Fitting a nanobody to a group-specific protein from Bacillales

Our target is a group-specific protein from Bacillales, possibly just one domain of it: MFDIKIDERKIEELFLKELRKRLDQIEQRKTFWDMKELCKQTSMSENTIKEKFFYDERFPKYKIGGKWYFPVLEAESFLLMWIKEQ

We start from this nanobody: QVQLVESGGGSVQAGGSLRLSCAASGSTISDYDMGWYRQAPGKQRELVAAINSDGKTQYADFVKGRFTISRDNAKNTVYLQMNSLKPEDTAVYYCKAMGGDDDTVYLSYDYWGQGTQVTVSS

Predicted structure:
């Protein structure tokens, strides 16, 4: 009788790799996002962000050296409030 | 420091048109995102239209093609052409400049005009 074993070591390796990747992301948390990171963090395109909330008066944004930056804690707080109103 | 002065507001009958102007001074606005916002009594101030430094526009859903924002950087001025006006468009309209570069301050600031009243009667 042949047991078809799920390769438990391979599954464990993939899980640990994914866990390490997520922990590295947490340790690399920024104080500010740029537009590229805002797009990544919201899963939205820049066009969608500008259409939906970028110009909302409550959305915290600052332009430094010709680029937009978003303080992370304030942006997250706004997005949680904003999504509940949608 | 940017100073913004709105003009062109007034009273108009429903279905009419107005053109708002926002003249900027103190700095050029070519690098700013510009916006028009409005506030009716007892309501939150809300976006009407925005135009970025590249000329790309965004409009609030209630605009439904009735308003057009534009900018003339040579005149340091932003416009809001408002057509097919409705009584619910009655509000104070504010011009806003967002995100200018100023290396003499820690962060860029947003600047607001003092507002212009638009009144649309039935």
């Amino acid at each position: 009788m042949f047991d078809i074993k799920i390769d438990e070591r391979k599954i464990e390796e993939l899980f640990l790799k994914e866990l390490r990747k997520r922990l590295d992301q947490i340790e690399q948390r920024k104080t500010f996002w740029d537009m590229k990171e805002l797009c990544k963090q919201t899963s939205m395109s820049e066009n969608t962000i500008k259409e939906k909330f970028f110009y909302d008066e409550r959305f915290p944004k600052y332009k430094i050296g010709g680029k937009w930056y978003f303080p992370v804690l304030e942006a997250e707080s706004f997005l949680l409030m904003w999504i509940k109103e949608q | 420091q940017v100073q913004l002065v709105e003009s062109g507001g007034g009273s108009v009958q429903a279905g009419g048109s107005l053109r708002l102007s926002c003249a900027a001074s103190g700095s050029t606005i070519s690098d700013y995102d510009m916006g028009w916002y409005r506030q009716a009594p007892g309501k939150q101030r809300e976006l009407v239209a925005a135009i970025n430094s590249d000329g790309k526009t965004q409009y609030a859903d209630f605009v439904k093609g009735r308003f057009t924002i534009s900018r003339d950087n040579a005149k340091n001025t932003v416009y809001l052409q408002m057509n097919s006006l409705k009584p619910e468009d009655t509000a104070v309209y504010y011009c806003k400049a967002m995100g200018g570069d100023d290396d003499t301050v820690y962060l860029s600031y947003d600047y607001w005009g003092q507002g212009t009243q638009v009144t649309v009667s039935s």

The site spans the target's helical residues Asn47, Lys50 and Glu51, strand residues Tyr62, Lys63 and Trp68, and loop residues Phe54, Tyr55, Glu57 and Lys61. Numbering runs sequentially along each chain, without an antibody scheme. All the structures and binding changes here are computed, not measured.

At the outset, the binder's Asp33, Leu47, Ala50, Gln58 and Met98 surround the target's Tyr55, while its Arg45 pairs with the target's Glu57. Each trial mutates the working design, our best binder so far, and is compared with it.

We begin with Ser53Asp in CDR2, where the serine has no steady contact with the target. For predicted binding, this mutation is beneficial. The aspartate forms a salt bridge with the target's Lys63, so the gain probably comes from placing a negative charge within reach of that lysine. We carry it forward.

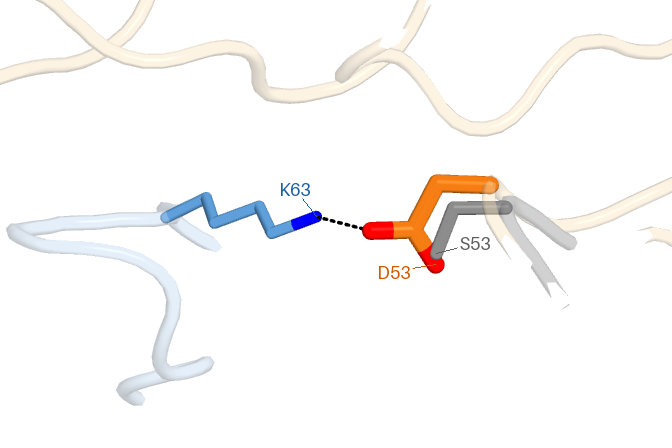
Ser53Asp beside the target's Lys63, with the old side chain gray, the new one orange and target residues blue. Dashes in these pictures mark polar contacts in a single prediction; the text counts only contacts that most of the models share.

Next comes Gly99Asn + Val105Ser in CDR3. The glycine grazes the target's Lys63 and Trp68, and the valine grazes its Ile64. With this pair, the modelled complex seems far more loosely bound. No reliable pose emerges, leaving no contacts to interpret. Glycine may allow a bend or close approach that asparagine cannot, but either mutation could be responsible.

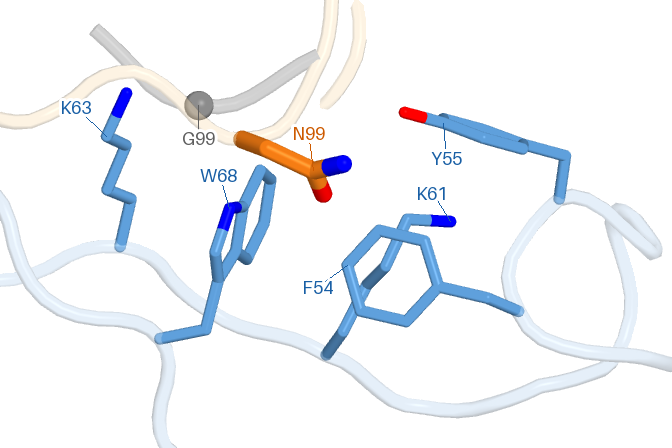
Gly99Asn, laid onto the earlier pose, with the target's Phe54, Tyr55, Lys61, Lys63 and Trp68.

In CDR2 we try Asn52Asp + Gln58Thr. The asparagine brushes the target's Lys50 and Tyr55, while the glutamine lies against Lys50, Glu51 and Tyr55. Together, these mutations give an improved predicted affinity. Asp52 makes a salt bridge with Lys50, and the shorter Thr58 keeps only the contact with Tyr55. Charge pairing or a neater fit could explain the gain, and both mutations join the working design.

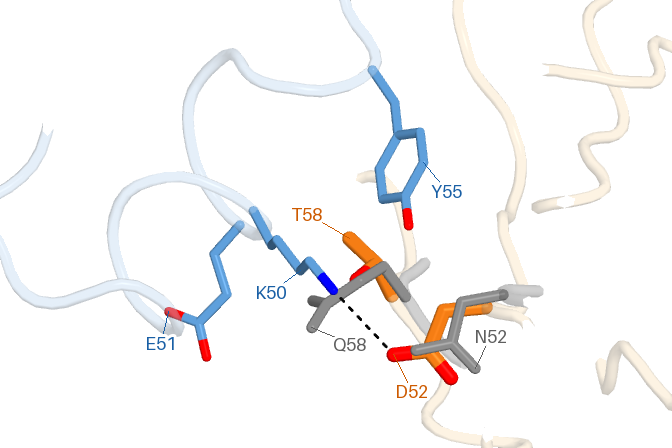
Asn52Asp + Gln58Thr with the target's Lys50, Glu51 and Tyr55.

Now take Thr58Tyr + Gly99Asn + Asp101Pro. The threonine rests on the target's Tyr55, Gly99 skims Lys63 and Trp68, and Asp101 skims Gly65 and Gly66. Predicted binding goes down sharply. Tyr58 reaches Lys50, Glu51 and Tyr55, Asn99 presses against Lys63 and Trp68, and Pro101 has no lasting contact. Meanwhile, the binder's Asp31 loses its backbone hydrogen bond to Lys63, Asp53 its salt bridge, and Ser108 its packing there. Asn99 may crowd that lysine, though this trial cannot isolate it.

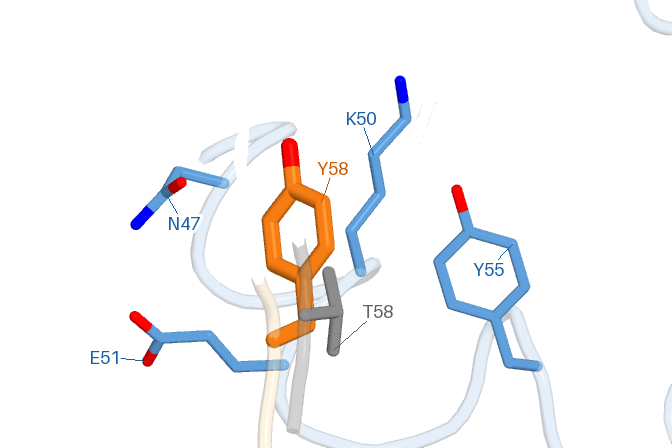
Thr58Tyr with the target's Asn47, Lys50, Glu51 and Tyr55.

Ser108Phe replaces a CDR3 serine that lies against the target's Lys63 and hydrogen bonds to its backbone. For binding, the mutation is predicted to be harmful. The phenylalanine rests on the target's Tyr62 instead, and the Lys63 contacts disappear. A bulky ring without a hydroxyl apparently makes a poor substitute for a small polar group here.

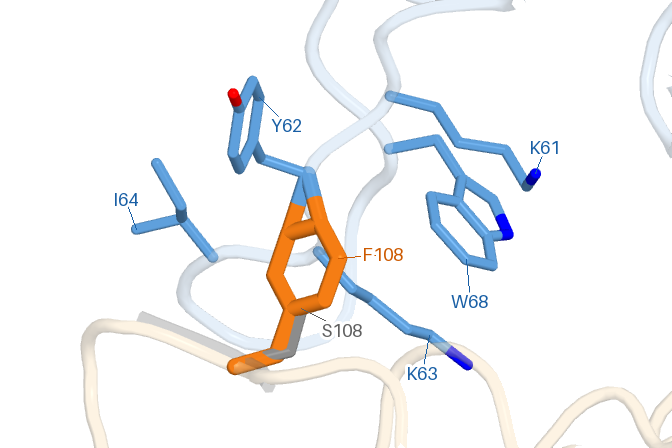
Ser108Phe with the target's Lys61, Tyr62, Lys63, Ile64 and Trp68.

Asp102Gly removes a CDR3 side chain with no regular partner on the target. With it, the modelled complex seems about as tightly bound. The glycine finds no partner either, suggesting that this charge contributes little. The working design stays as it is.

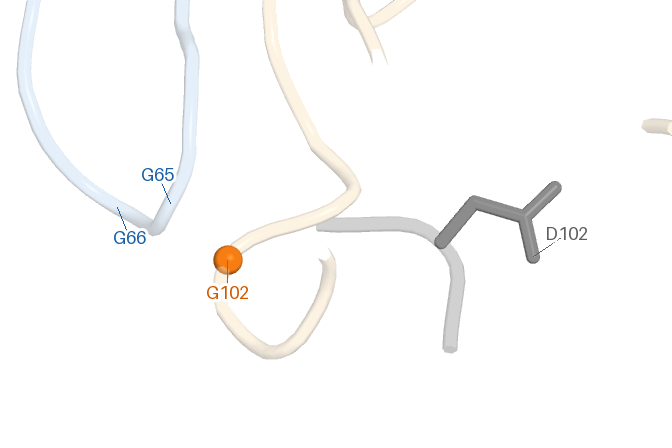
Asp102Gly, with the old binder laid onto the new pose, near the target's Gly65 and Gly66.

We then combine Asp31Ala + Asp102Gly. Asp31, in CDR1, hydrogen bonds through its backbone to the target's Lys63, while Asp102 has no stable contact. The pair gives a predicted affinity that is essentially conserved. Ala31 keeps the bond, which needs no particular side chain. Gly102 brushes the target's Lys63, Ile64 and Gly65, and the binder's Leu107 comes away from Ile64 with no evident net cost. We keep neither mutation.

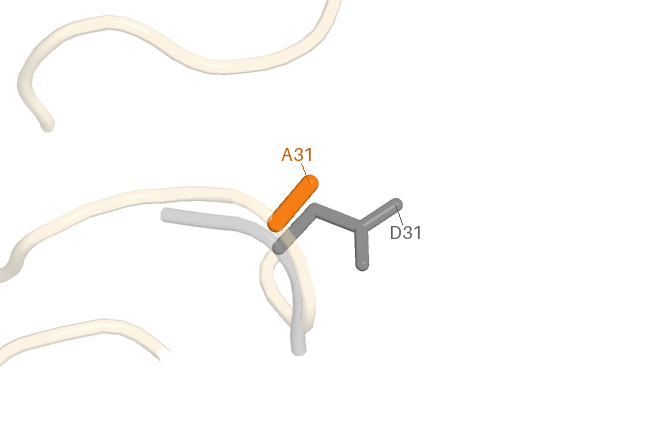
Asp31Ala, with no target residue close enough to draw.

Thr57Pro + Asp103Ser + Tyr109Asn changes a CDR2 residue and two CDR3 residues, none in steady touch with the target. Predicted binding goes up. Pro57 and Ser103 remain out of contact, and Asn109 only grazes the target's Tyr62 and Lys63. These contacts do not explain the gain, although altered loop shape might. All three enter the working design.

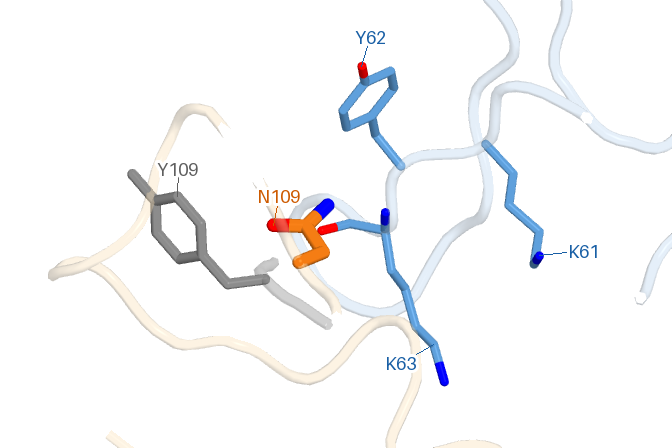
Tyr109Asn with the target's Lys61, Tyr62 and Lys63.

On this new background we revisit Asp102Gly, the aspartate still lacking a partner. For predicted binding, it is inconsequential. The glycine just brushes the target's Lys63, presumably too lightly to matter, and we leave it behind.

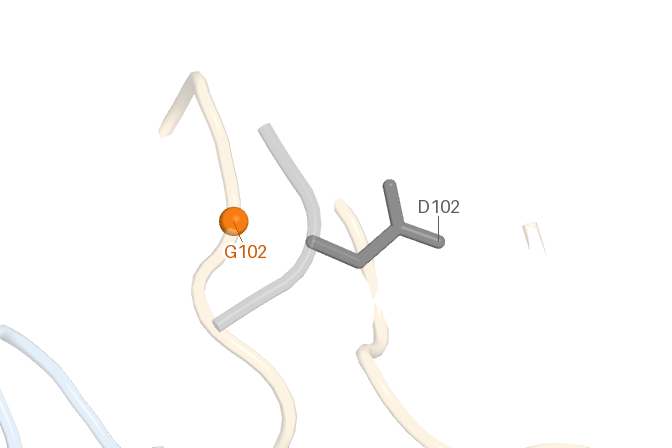
Asp102Gly, with the old binder laid onto the new pose and no target residue near enough to show.

Here is Asp31Ala alone, at the residue whose backbone bonds to the target's Lys63. With alanine, the computed complex seems just about as tightly bound. The bond survives, supporting the idea that the backbone does the work. We retain the aspartate.

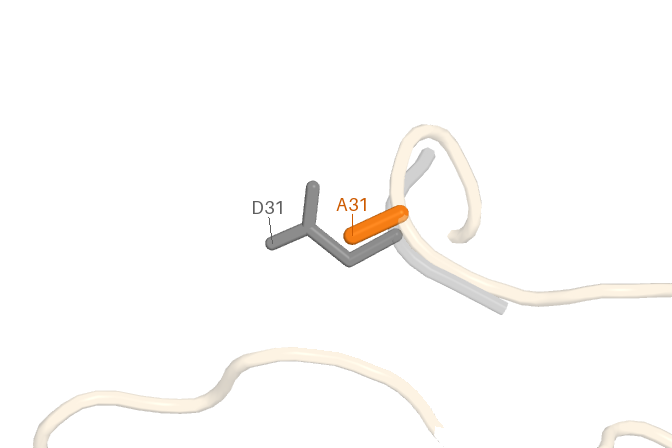
Asp31Ala, with no target residue within drawing range.

Tyr106Phe takes the hydroxyl off a CDR3 ring that has no consistent target contact. Introduced into the binder, it leaves the expected affinity much the same. The phenylalanine also stays clear, so the hydroxyl probably has no role at the interface. The tyrosine remains.

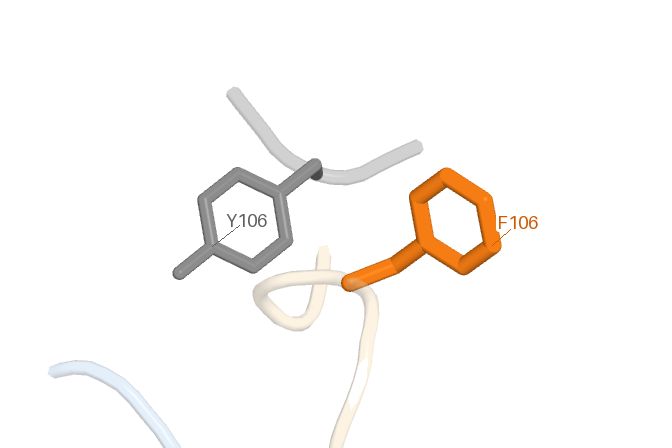
Tyr106Phe, with the old binder laid onto the new pose and no target residue close enough to draw.

Consider Asp31Ala + Val105Pro. Asp31 has its backbone bond to the target's Lys63, and Val105 now has no steady contact. Predicted binding stays put. Ala31 preserves the bond and Pro105 stays off the target, so the loop seems to tolerate proline's stiffness. The working design is unchanged.

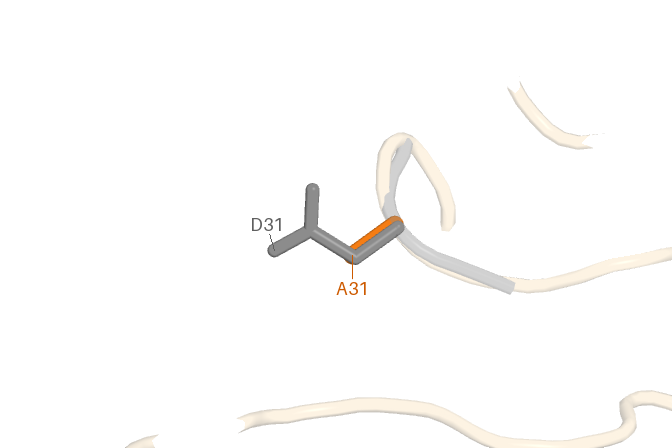
Asp31Ala, with no target residue near enough to appear.

Now we have Asp33Arg + Gly99Asn. Asp33, in CDR1, hydrogen bonds to the target's Tyr55 and nestles against it and Trp68, while Gly99 lightly touches Lys63 and Trp68. For predicted binding, the pair is very harmful, and no trustworthy pose results. A long, positive arginine plausibly fits badly in this lysine-rich site. But every variant containing Gly99Asn has fared much worse, so we cannot single out the arginine.

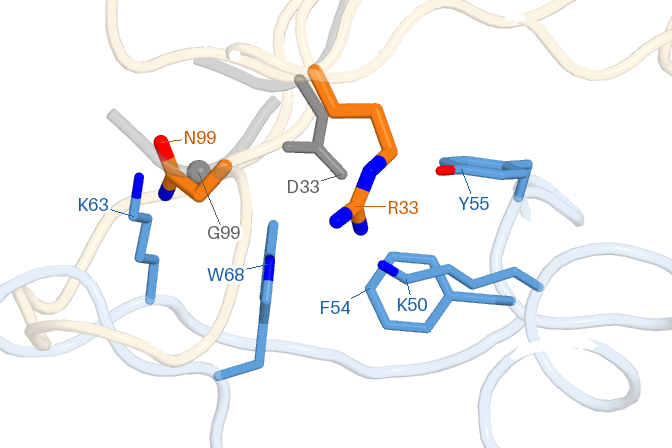
Asp33Arg + Gly99Asn with the target's Lys50, Phe54, Tyr55, Lys63 and Trp68.

Asp52Ala + Lys56Arg alters the CDR2 aspartate paired with the target's Lys50 and a lysine that hydrogen bonds to its Asn47. With both mutations, the modelled complex seems about as tightly bound. Arg56 keeps the hydrogen bond, while Ala52 merely skims Lys50 and Tyr55. Either the salt bridge is dispensable or the arginine compensates, which cautions us against crediting Asp52 alone for the earlier gain. Neither mutation is adopted.

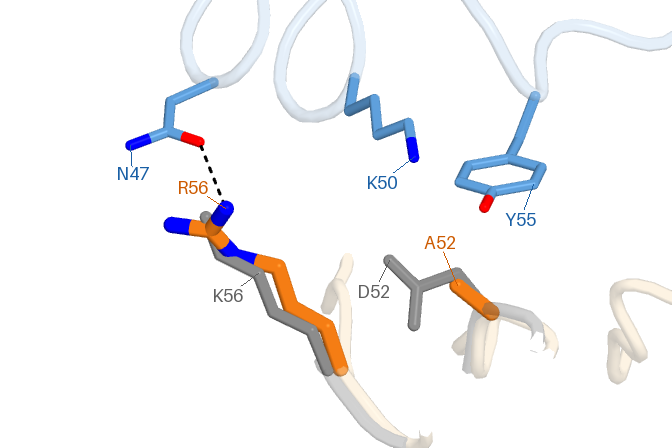
Asp52Ala + Lys56Arg with the target's Asn47, Lys50 and Tyr55.

Thr28Ser + Met34Val + Asp102Gly changes two CDR1 residues and the CDR3 aspartate, all without lasting target contacts. The combination gives a predicted affinity that is roughly conserved. Ser28 and Val34 stay away, and Gly102 grazes the target's Lys63 and Gly65. These positions appear peripheral to the interface, and we keep the working design.

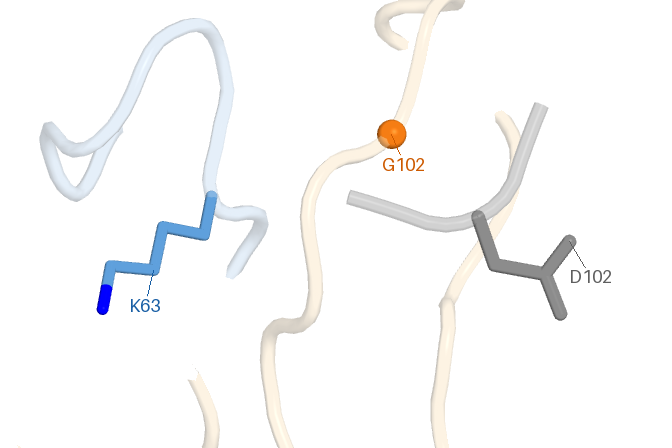
Asp102Gly, with the old binder laid onto the new pose, beside the target's Lys63.

We turn to Val105Pro alone, where the valine makes no stable contact. Expected binding holds level. The proline brushes the target's Ile64, apparently too faintly to help, and is not retained.

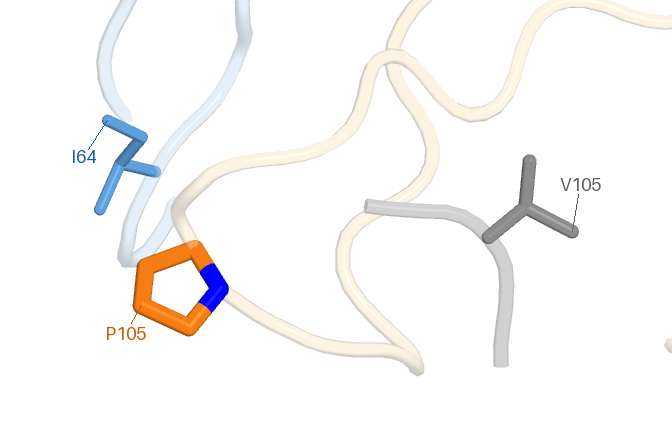
Val105Pro, with the old binder laid onto the new pose, beside the target's Ile64.

The best design overall therefore carries Asn52Asp + Ser53Asp + Thr57Pro + Gln58Thr + Asp103Ser + Tyr109Asn. It is predicted to bind far better than the starting nanobody, with moderate confidence in the modelled interface.

Its sequence is: QVQLVESGGGSVQAGGSLRLSCAASGSTISDYDMGWYRQAPGKQRELVAAIDDDGKPTYADFVKGRFTISRDNAKNTVYLQMNSLKPEDTAVYYCKAMGGDDSTVYLSNDYWGQGTQVTVSS

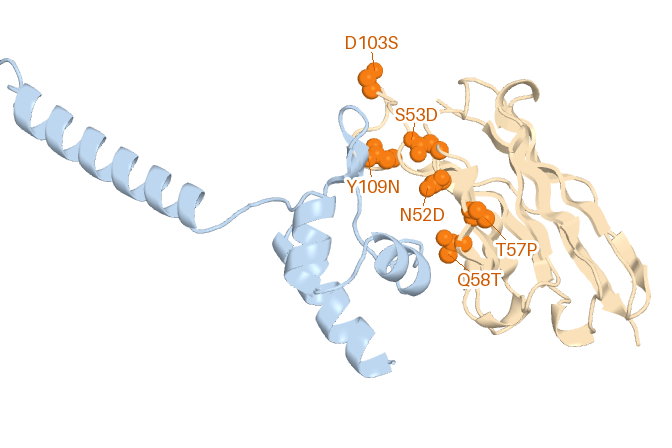
The whole final complex, with the target pale blue, the binder pale orange and side chains that differ from the start as orange spheres.

So what does this target want? The predictions favor a snug surround for its Tyr55: compact or hydrophobic side chains at the binder's Leu47, Ala50, Thr58 and Met98, with hydrogen bonds from Asp33 and Tyr37. The binder's Arg45 and Trp112 meet the target's Glu57 with charge and packing. Most of these contacts were never varied, so their individual worth is unknown.

The clearest preference is for an acid at binder position 53, facing the target's Lys63. An acid at 52 suits Lys50 but may be optional, lysine or arginine at 56 can bond to Asn47, and position 31 works through its backbone. Binder positions 102 and 106 tolerate the substitutions tried, as 105 does proline.

The predictions argue against a bulky ring at 108, even though Ser108 is not among the final design's steady contacts, and against combinations that replace Gly99 with asparagine. Above all, they favor keeping Tyr55 enclosed and Lys63 paired and uncrowded.